Scientist: The target is a thioesterase domain-containing protein from Alphaproteobacteria.

Target sequence: MVMLKTETSIPSWVPEGYRKLGWHAGFDVLIGPMYYKKDEDGNFKFITKILDKHLNANGVAHGGFSMTLTDIFFGTLAFVASGKKLTSTVSLNCNFVSPGLQDEIIECDAKVTRTTRSMVFIDGNLISKDKVIVSASGIWKILNQ

Starting minibinder: MSEAELDLLDLVDMARAWKAVAPQSSGIERRYKKAMEEIKKRLKELGFKSIEEFLEYVKEKEQ

Folding the sequences together gives this model.
């Protein structure tokens, strides 16, 4: 159950250099797959594709999926920013500004705005090309300081 | 570093994060213990005697 990266091949739509994201079983597996790359500057890139299983009754990306994706990507940044310590989401505000459509590729354009001894603050967007799907900000608590 | 080595490093990082919190949650403690079992297996597969030996190898690769 735990958190081995699967042996499934990475789909051809995923650009070179990306690795599968996620060490957790459970919910991340349900909403995945997701991918990440650490570029030469040390910045993280995150990417996924909107699949049929992600759609709501209107045939567009479910708001809950979009929020979960935001929480996972920003949470990964928080984990790194904290010095790879576990974090827990304190606050995540998401504005669903444009619908996500099936087969669109989602990228994360986000940054850590501040790291304190106990908190990480992150702002950013989920985007598809030039379309902003989610505009978000959030706060993560660094566990067991 | 190979893909297998990168996966092991990620797992070691995660296990350390879980260990720091494990006394506070039986669910996290269970995850930590399972991760340590998998780390032991992967260390053997890659030919490392210990996490410490592997982490020294990683440091040398990053120089």
């Amino acid at each position: 159950m735990v958190m081995l990266k699967t042996e499934t091949s990475i789909p051809s739509w995923v650009p070179e250099g990306y690795r599968k994201l996620g060490w957790h079983a459970g919910f991340d597996v349900l909403i995945g797959p997701m991918y990440y790359k650490k570029d030469e500057d040390g910045n993280f890139k995150f990417i996924t594709k909107i699949l049929d299983k992600h759609l709501n009754a209107n045939g567009v990306a479910h708001g809950g999926f979009s929020m979960t994706l935001t929480d996972i990507f920003f949470g990964t940044l928080a984990f790194v920013a904290s010095g790879k310590k576990l974090t827990s989401t304190v606050s995540l505000n998401c504005n669903f500004v444009s619908p996500g459509l099936q087969d669109e590729i989602i990228e994360c354009d986000a940054k850590v705005t501040r790291t304190t001894r106990s908190m990480v603050f992150i702002d950013g967007n989920l985007i598809s090309k030039d379309k902003v799907i989610v505009s978000a900000s959030g706060i993560w608590k660094i566990l067991n300081q | 570093m190979s893909e297998a080595e990168l996966d092991l490093l990620d797992l070691v990082d995660m296990a350390r994060a879980w260990k720091a919190v494990a006394p506070q949650s039986s669910g996290i403690e269970r995850r930590y213990k399972k991760a340590m079992e998998e780390i032991k297996k992967r260390l053997k597969e890659l030919g490392f005697k210990s996490i410490e030996e592997f982490l020294e190898y990683v440091k040398e690769k990053e120089q």

Colleague: All structures and outcomes here are computed predictions about the binding interface, not measurements.

Scientist: The first trial is E3W/L11I. Binder Glu3 forms a salt bridge with target Arg19, and Leu11 rests against target Trp23. Is this a predicted upgrade?

Colleague: No, a downgrade, so the starting design remains the incumbent. The new tryptophan lies against target Ile10, Gly17, Tyr18 and Arg19, and the isoleucine still meets Trp23. The added surface may not repay the lost charge pair, though either change could be responsible.

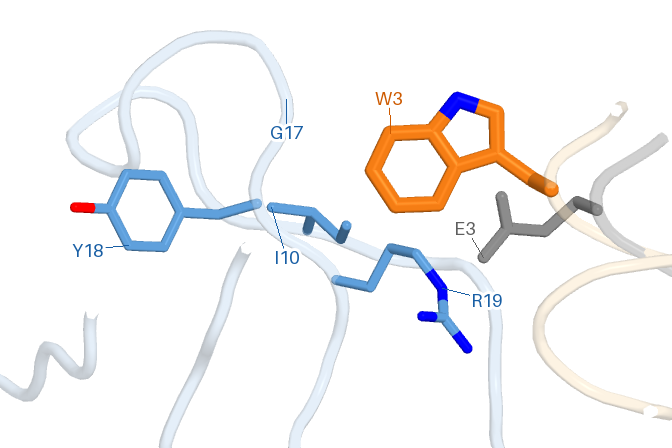
E3W beside target Ile10, Gly17, Tyr18 and Arg19, with the old side chain gray, the new one orange and target residues blue. Each close-up shows one of several predicted models, with close polar atoms joined by dashes; the text goes by what most predictions agree on, which may be fewer bonds.

Scientist: Could E3M/D7H/A17M/A20H boost predicted binding? Binder Glu3 and Asp7 pair with target Arg19, Ala17 nestles against target Phe79, Lys85 and Leu86, and Ala20 makes a backbone hydrogen bond to target Asn144.

Colleague: No, it is predicted to reduce binding sharply, and no reliable bound arrangement emerges. Losing two acids and enlarging two alanines could each contribute.

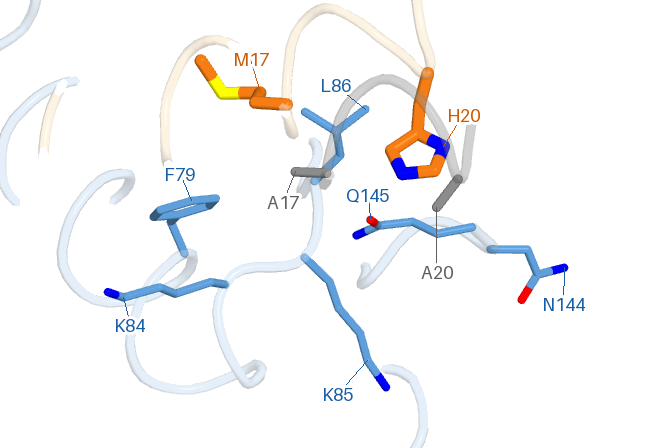
A17M/A20H near target Phe79, Lys85, Leu86 and Asn144.

Scientist: Does D7N/R31F gain or lose modelled affinity? Binder Asp7 pairs with target Arg19 and touches Trp23, while Arg31 hydrogen-bonds to target His24.

Colleague: Neither; predicted affinity is conserved, and the incumbent stays. Asn7 hydrogen-bonds to Arg19, Phe31 meets target Val2, and binder Glu3 loses its salt bridge. New packing may offset weaker electrostatics.

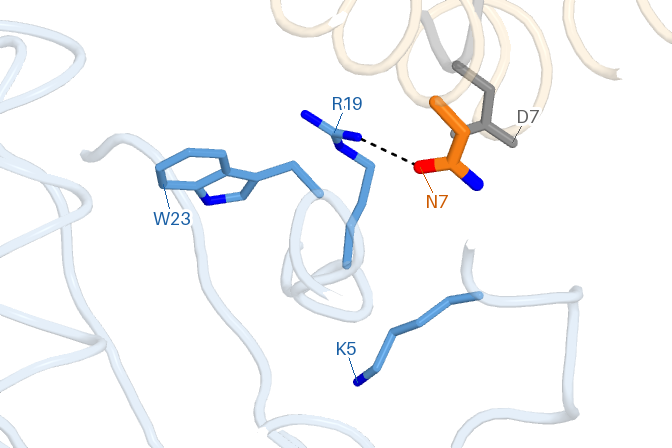
D7N with target Lys5, Arg19 and Trp23.

Scientist: In M14Y/V21F/S26P/R42I, binder Met14 starts against target Phe79, and Val21 against Leu86 and Leu143. Ser26 has no lasting contact, and Arg42 grazes target Leu4. True or false: the variant is expected to bind less tightly.

Colleague: True, it is predicted to bind less tightly. Tyr14 adds target Trp23, Phe21 adds Asn144, and neither Pro26 nor Ile42 holds a contact. That doesn't explain the decline, although proline could disturb the second helix.

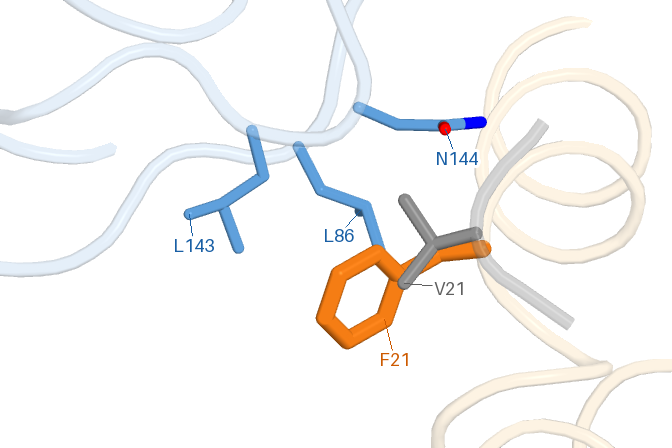
V21F with target Leu86, Leu143 and Asn144.

Scientist: Binder Glu38, in the second helix, leans on target Leu4. Is E38I an upgrade?

Colleague: No, more of a predicted sidegrade, and it isn't kept. Isoleucine only brushes Leu4, suggesting that this contact contributes little.

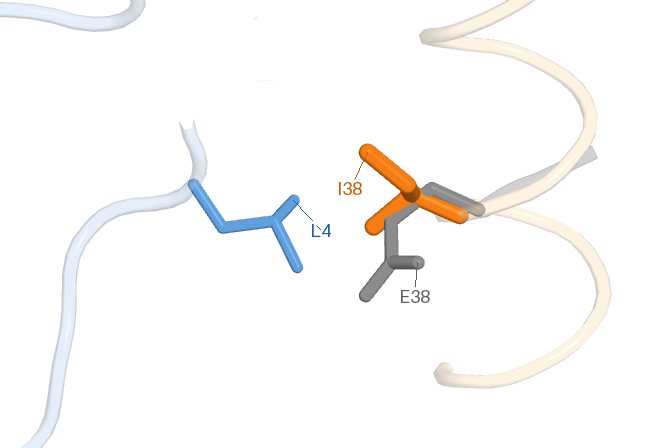
E38I beside target Leu4.

Scientist: Could A17D boost computed binding? That binder alanine, in the first helix, sits against target Phe79, Lys85 and Leu86.

Colleague: No, it is expected to reduce binding greatly, leaving no convincing placement on the target. Despite the nearby lysines, aspartate probably forces a charge and extra bulk into a snug, largely nonpolar spot.

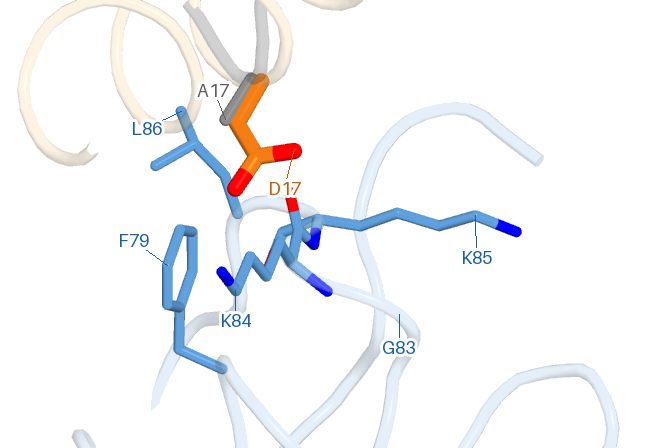
A17D laid onto the earlier design's pose, near target Phe79, Lys84, Lys85 and Leu86.

Scientist: Does L6D/D7Q/D13W/V21G gain or lose modelled affinity? Binder Leu6 and Asp7 contact target Arg19, Asp13 forms a salt bridge with Lys84, and Val21 covers Leu86 and Leu143.

Colleague: It loses a great deal of predicted affinity, and its docking becomes uncertain. Two bridging acids and two hydrophobic side chains go at once, so no single change can be blamed.

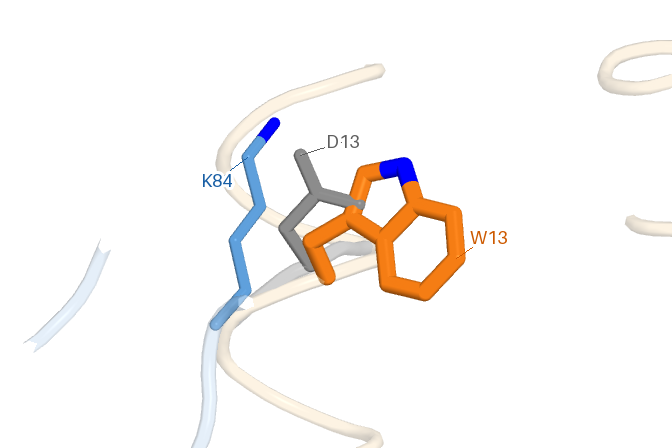
D13W laid onto the earlier design's pose, beside target Lys84.

Scientist: Binder Gln24, in the loop, skims target Asn144, and Arg31 hydrogen-bonds to target His24. True or false: Q24R/R31M is expected to bind less tightly.

Colleague: False; it is predicted to bind more tightly and becomes the incumbent. Arg24 has no persistent contact and Met31 only grazes His24, but binder Ala22 gains a backbone-to-backbone hydrogen bond with Asn144. The loop may seat better, though neither change can be credited separately.

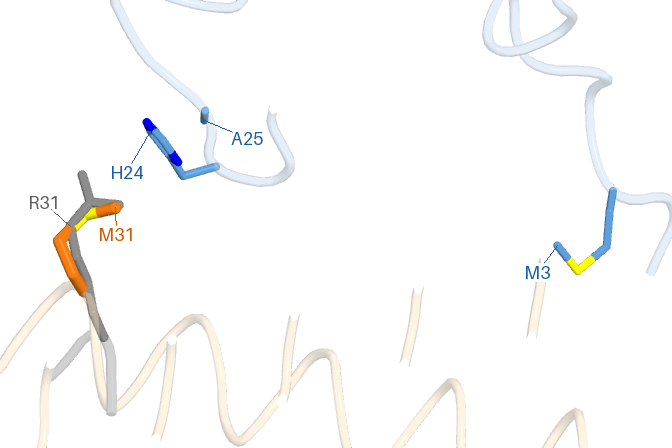
R31M near target Met3, His24 and Ala25.

Scientist: In this incumbent, binder Trp18 rests on target Leu86. Is W18Y an upgrade?

Colleague: Yes, a predicted upgrade, and it is carried forward. Tyr18 touches both Leu86 and Trp23. The binder shifts, bringing its Met31 and Lys34 onto Trp23 and its Val21 onto Asn144, while the Glu3 salt bridge and Ala22 hydrogen bond disappear. The smaller ring plausibly lets the second helix close in.

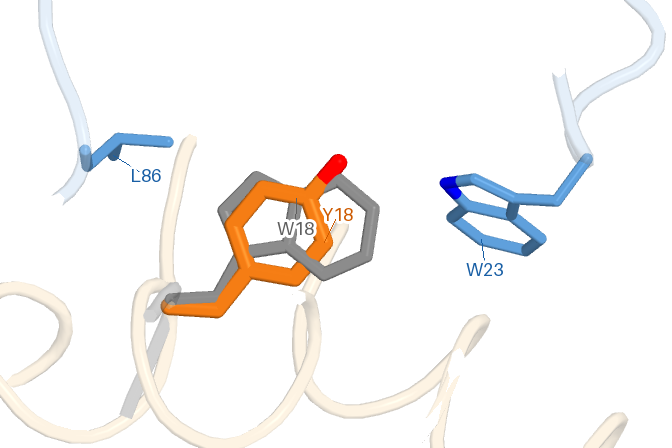
W18Y with target Trp23 and Leu86.

Scientist: Could Y18I boost modelled binding further? That tyrosine spans target Trp23 and Leu86.

Colleague: No, it is predicted to reduce binding substantially. Isoleucine keeps only Leu86, while binder Ile28 loses Leu86 and Met31 loses Trp23. The Glu3 and Ala22 bonds return without compensating. A short, branched side chain apparently cannot hold this cluster together.

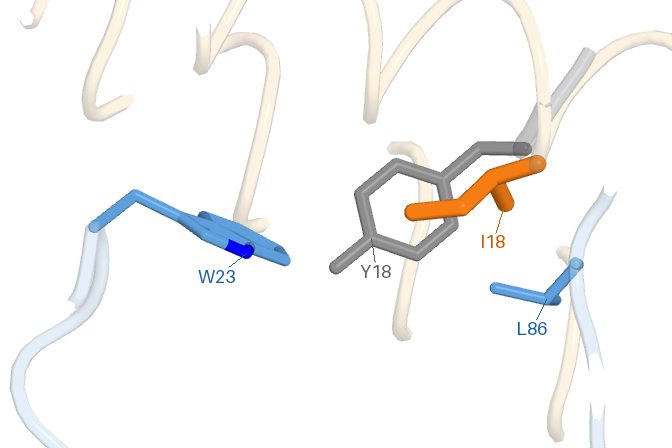
Y18I with target Trp23 and Leu86.

Scientist: Binder Glu38 now lies against target Trp23. Does E38L gain or lose computed affinity?

Colleague: Neither; predicted affinity holds steady, so glutamate stays. Leucine makes only glancing contact with Trp23. As with isoleucine, a greasier residue seems to offer little at this edge.

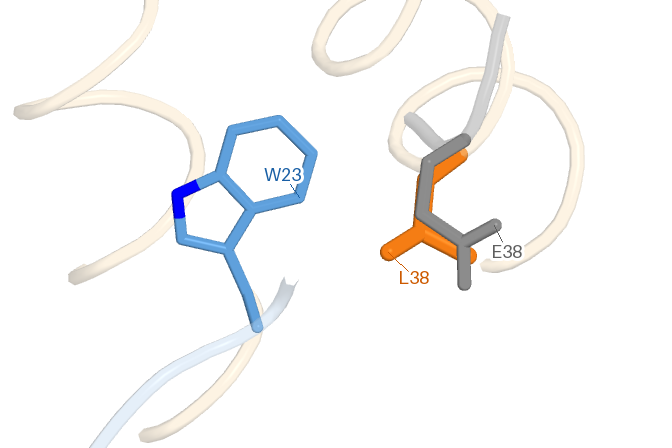
E38L beside target Trp23.

Scientist: Binder Leu11 and Tyr18 both touch target Trp23, and Tyr18 also touches Leu86. True or false: L11M/Y18H is expected to bind less tightly.

Colleague: True, the prediction is weaker binding. Met11 just brushes target His24, His18 keeps only Leu86, and binder Lys34 also leaves Trp23. Uncovering that tryptophan is the likely cost, though the two changes can't be separated.

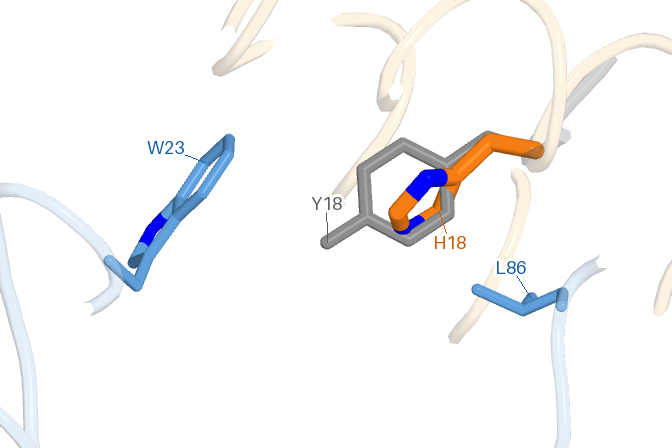
Y18H with target Trp23 and Leu86.

Scientist: Binder Val21, in the loop, contacts target Leu86, Leu143 and Asn144. Is V21A an upgrade?

Colleague: No, a sidegrade in the predictions, so valine stays. Alanine retains only Leu86, but binder Arg24 moves against Leu143, perhaps making up the difference.

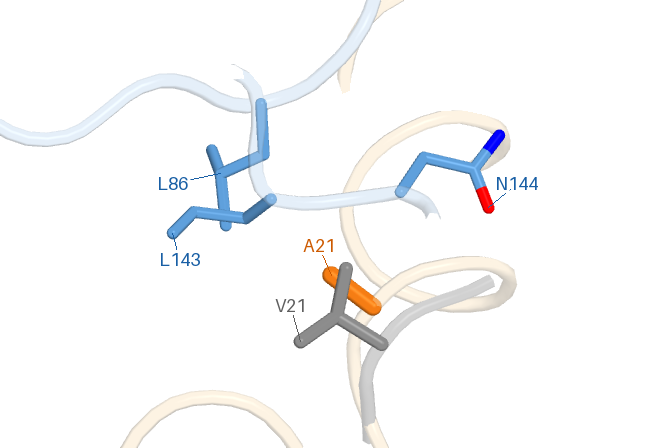
V21A with target Leu86, Leu143 and Asn144.

Scientist: Could D10L/L11M boost predicted binding? Binder Asp10 pairs with target Arg19 and hydrogen-bonds to Tyr36, while Leu11 touches Trp23.

Colleague: No, modelled binding falls steeply, with no dependable pose. Leucine can make neither of aspartate's polar bonds, which makes D10L the main suspect. However, L11M has now appeared in two weaker variants and may contribute.

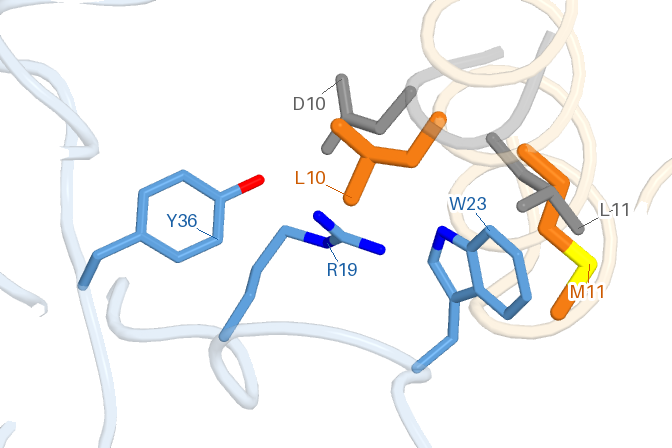
D10L/L11M with target Arg19, Trp23 and Tyr36.

Scientist: Binder Met14 lies against target Phe79. Does M14I gain or lose predicted affinity?

Colleague: Neither; computed affinity is about the same, and the incumbent stands. Isoleucine reaches both Phe79 and Trp23, so the site seems to accept different hydrophobic shapes without necessarily rewarding an extra contact.

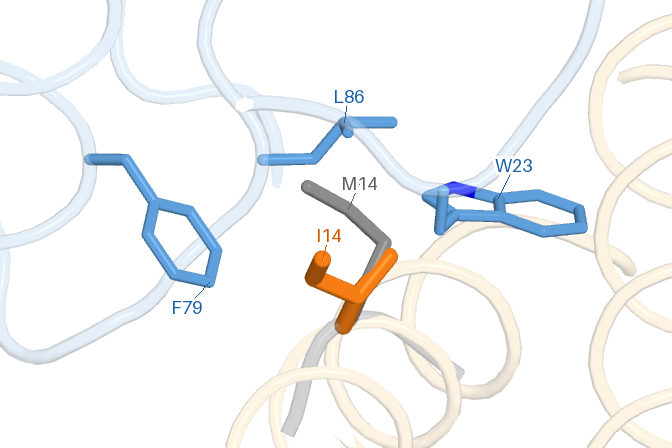
M14I with target Trp23, Phe79 and Leu86.

Scientist: Binder Asp7 forms a salt bridge with target Arg19. True or false: D7Q is predicted to bind less tightly.

Colleague: True, it is expected to bind less tightly. Glutamine hydrogen-bonds to the backbone of target Lys20 instead. Asparagine, in the earlier level pair, still bonded to Arg19, so engaging that arginine may matter more than the charge itself.

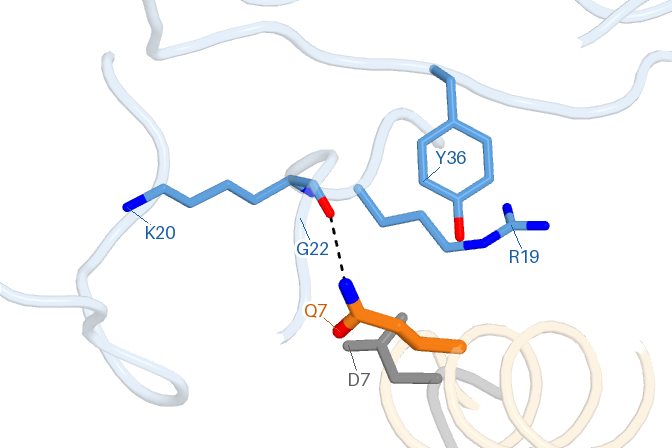
D7Q with target Arg19, Lys20 and Tyr36.

Scientist: Is E3D/M14Y/R16K/A35V an upgrade? Binder Glu3 touches target Arg19, Met14 touches Phe79, Arg16 has no stable contact, and Ala35 touches Trp23.

Colleague: Yes, a predicted upgrade, and it becomes the incumbent. Asp3 stays on Arg19, Tyr14 spans Trp23 and Phe79, Lys16 remains free, and Val35 meets Trp23. Binder Ala22 regains its backbone bond to Asn144 as Val21 leaves that residue. Fuller packing around Trp23 may explain the gain, but no change is isolated, and M14Y also appeared in a weaker combination.

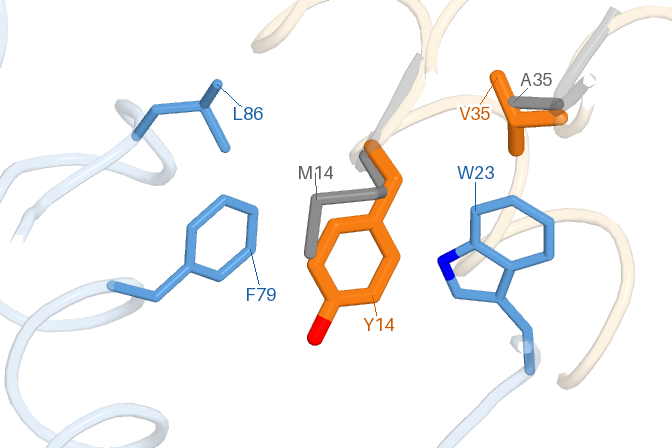
M14Y/A35V with target Trp23, Phe79 and Leu86.

Scientist: Which design is best overall?

Colleague: That last one, which carries E3D/M14Y/R16K/W18Y/Q24R/R31M/A35V. It is predicted to be far better than the start, with a confidently modelled interface.

Final sequence: MSDAELDLLDLVDYAKAYKAVAPRSSGIERMYKKVMEEIKKRLKELGFKSIEEFLEYVKEKEQ

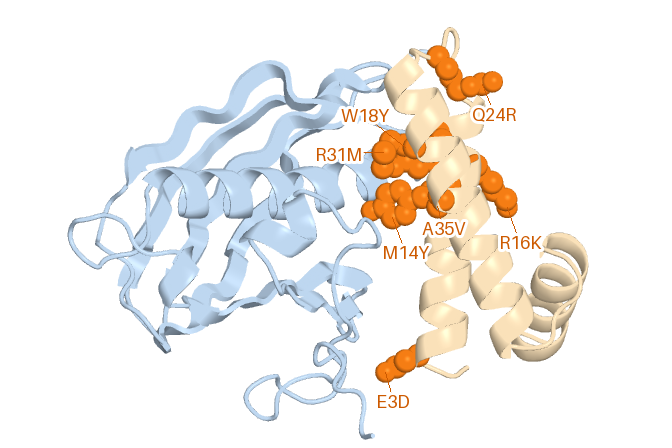
The final complex, with the target pale blue, the binder pale orange and side chains that differ from the start as orange spheres.

Scientist: What does this target want from a binder?

Colleague: The predictions favor a hydrophobic cluster around target Trp23, Phe79 and Leu86. Tyrosine is the best residue tried at binder position 18, and tiny Ala17 suits the spot beside it. Position 14 accepts methionine, isoleucine or tyrosine, while Leu11, Met31, Lys34 and Val35 help enclose Trp23.

Acids flank that cluster: binder Asp7 and Asp10 face target Arg19, Asp10 also bonds to Tyr36, and Asp13 pairs with Lys84. Of these, only position 7 was changed alone. The binder's loop rests against target Leu143 and Asn144, with valine or alanine tolerated at position 21.

The predictions argue against aspartate at binder position 17, isoleucine at 18 and glutamine at 7, and less directly against removing the acid at 10. Making position 38 hydrophobic brings no predicted benefit.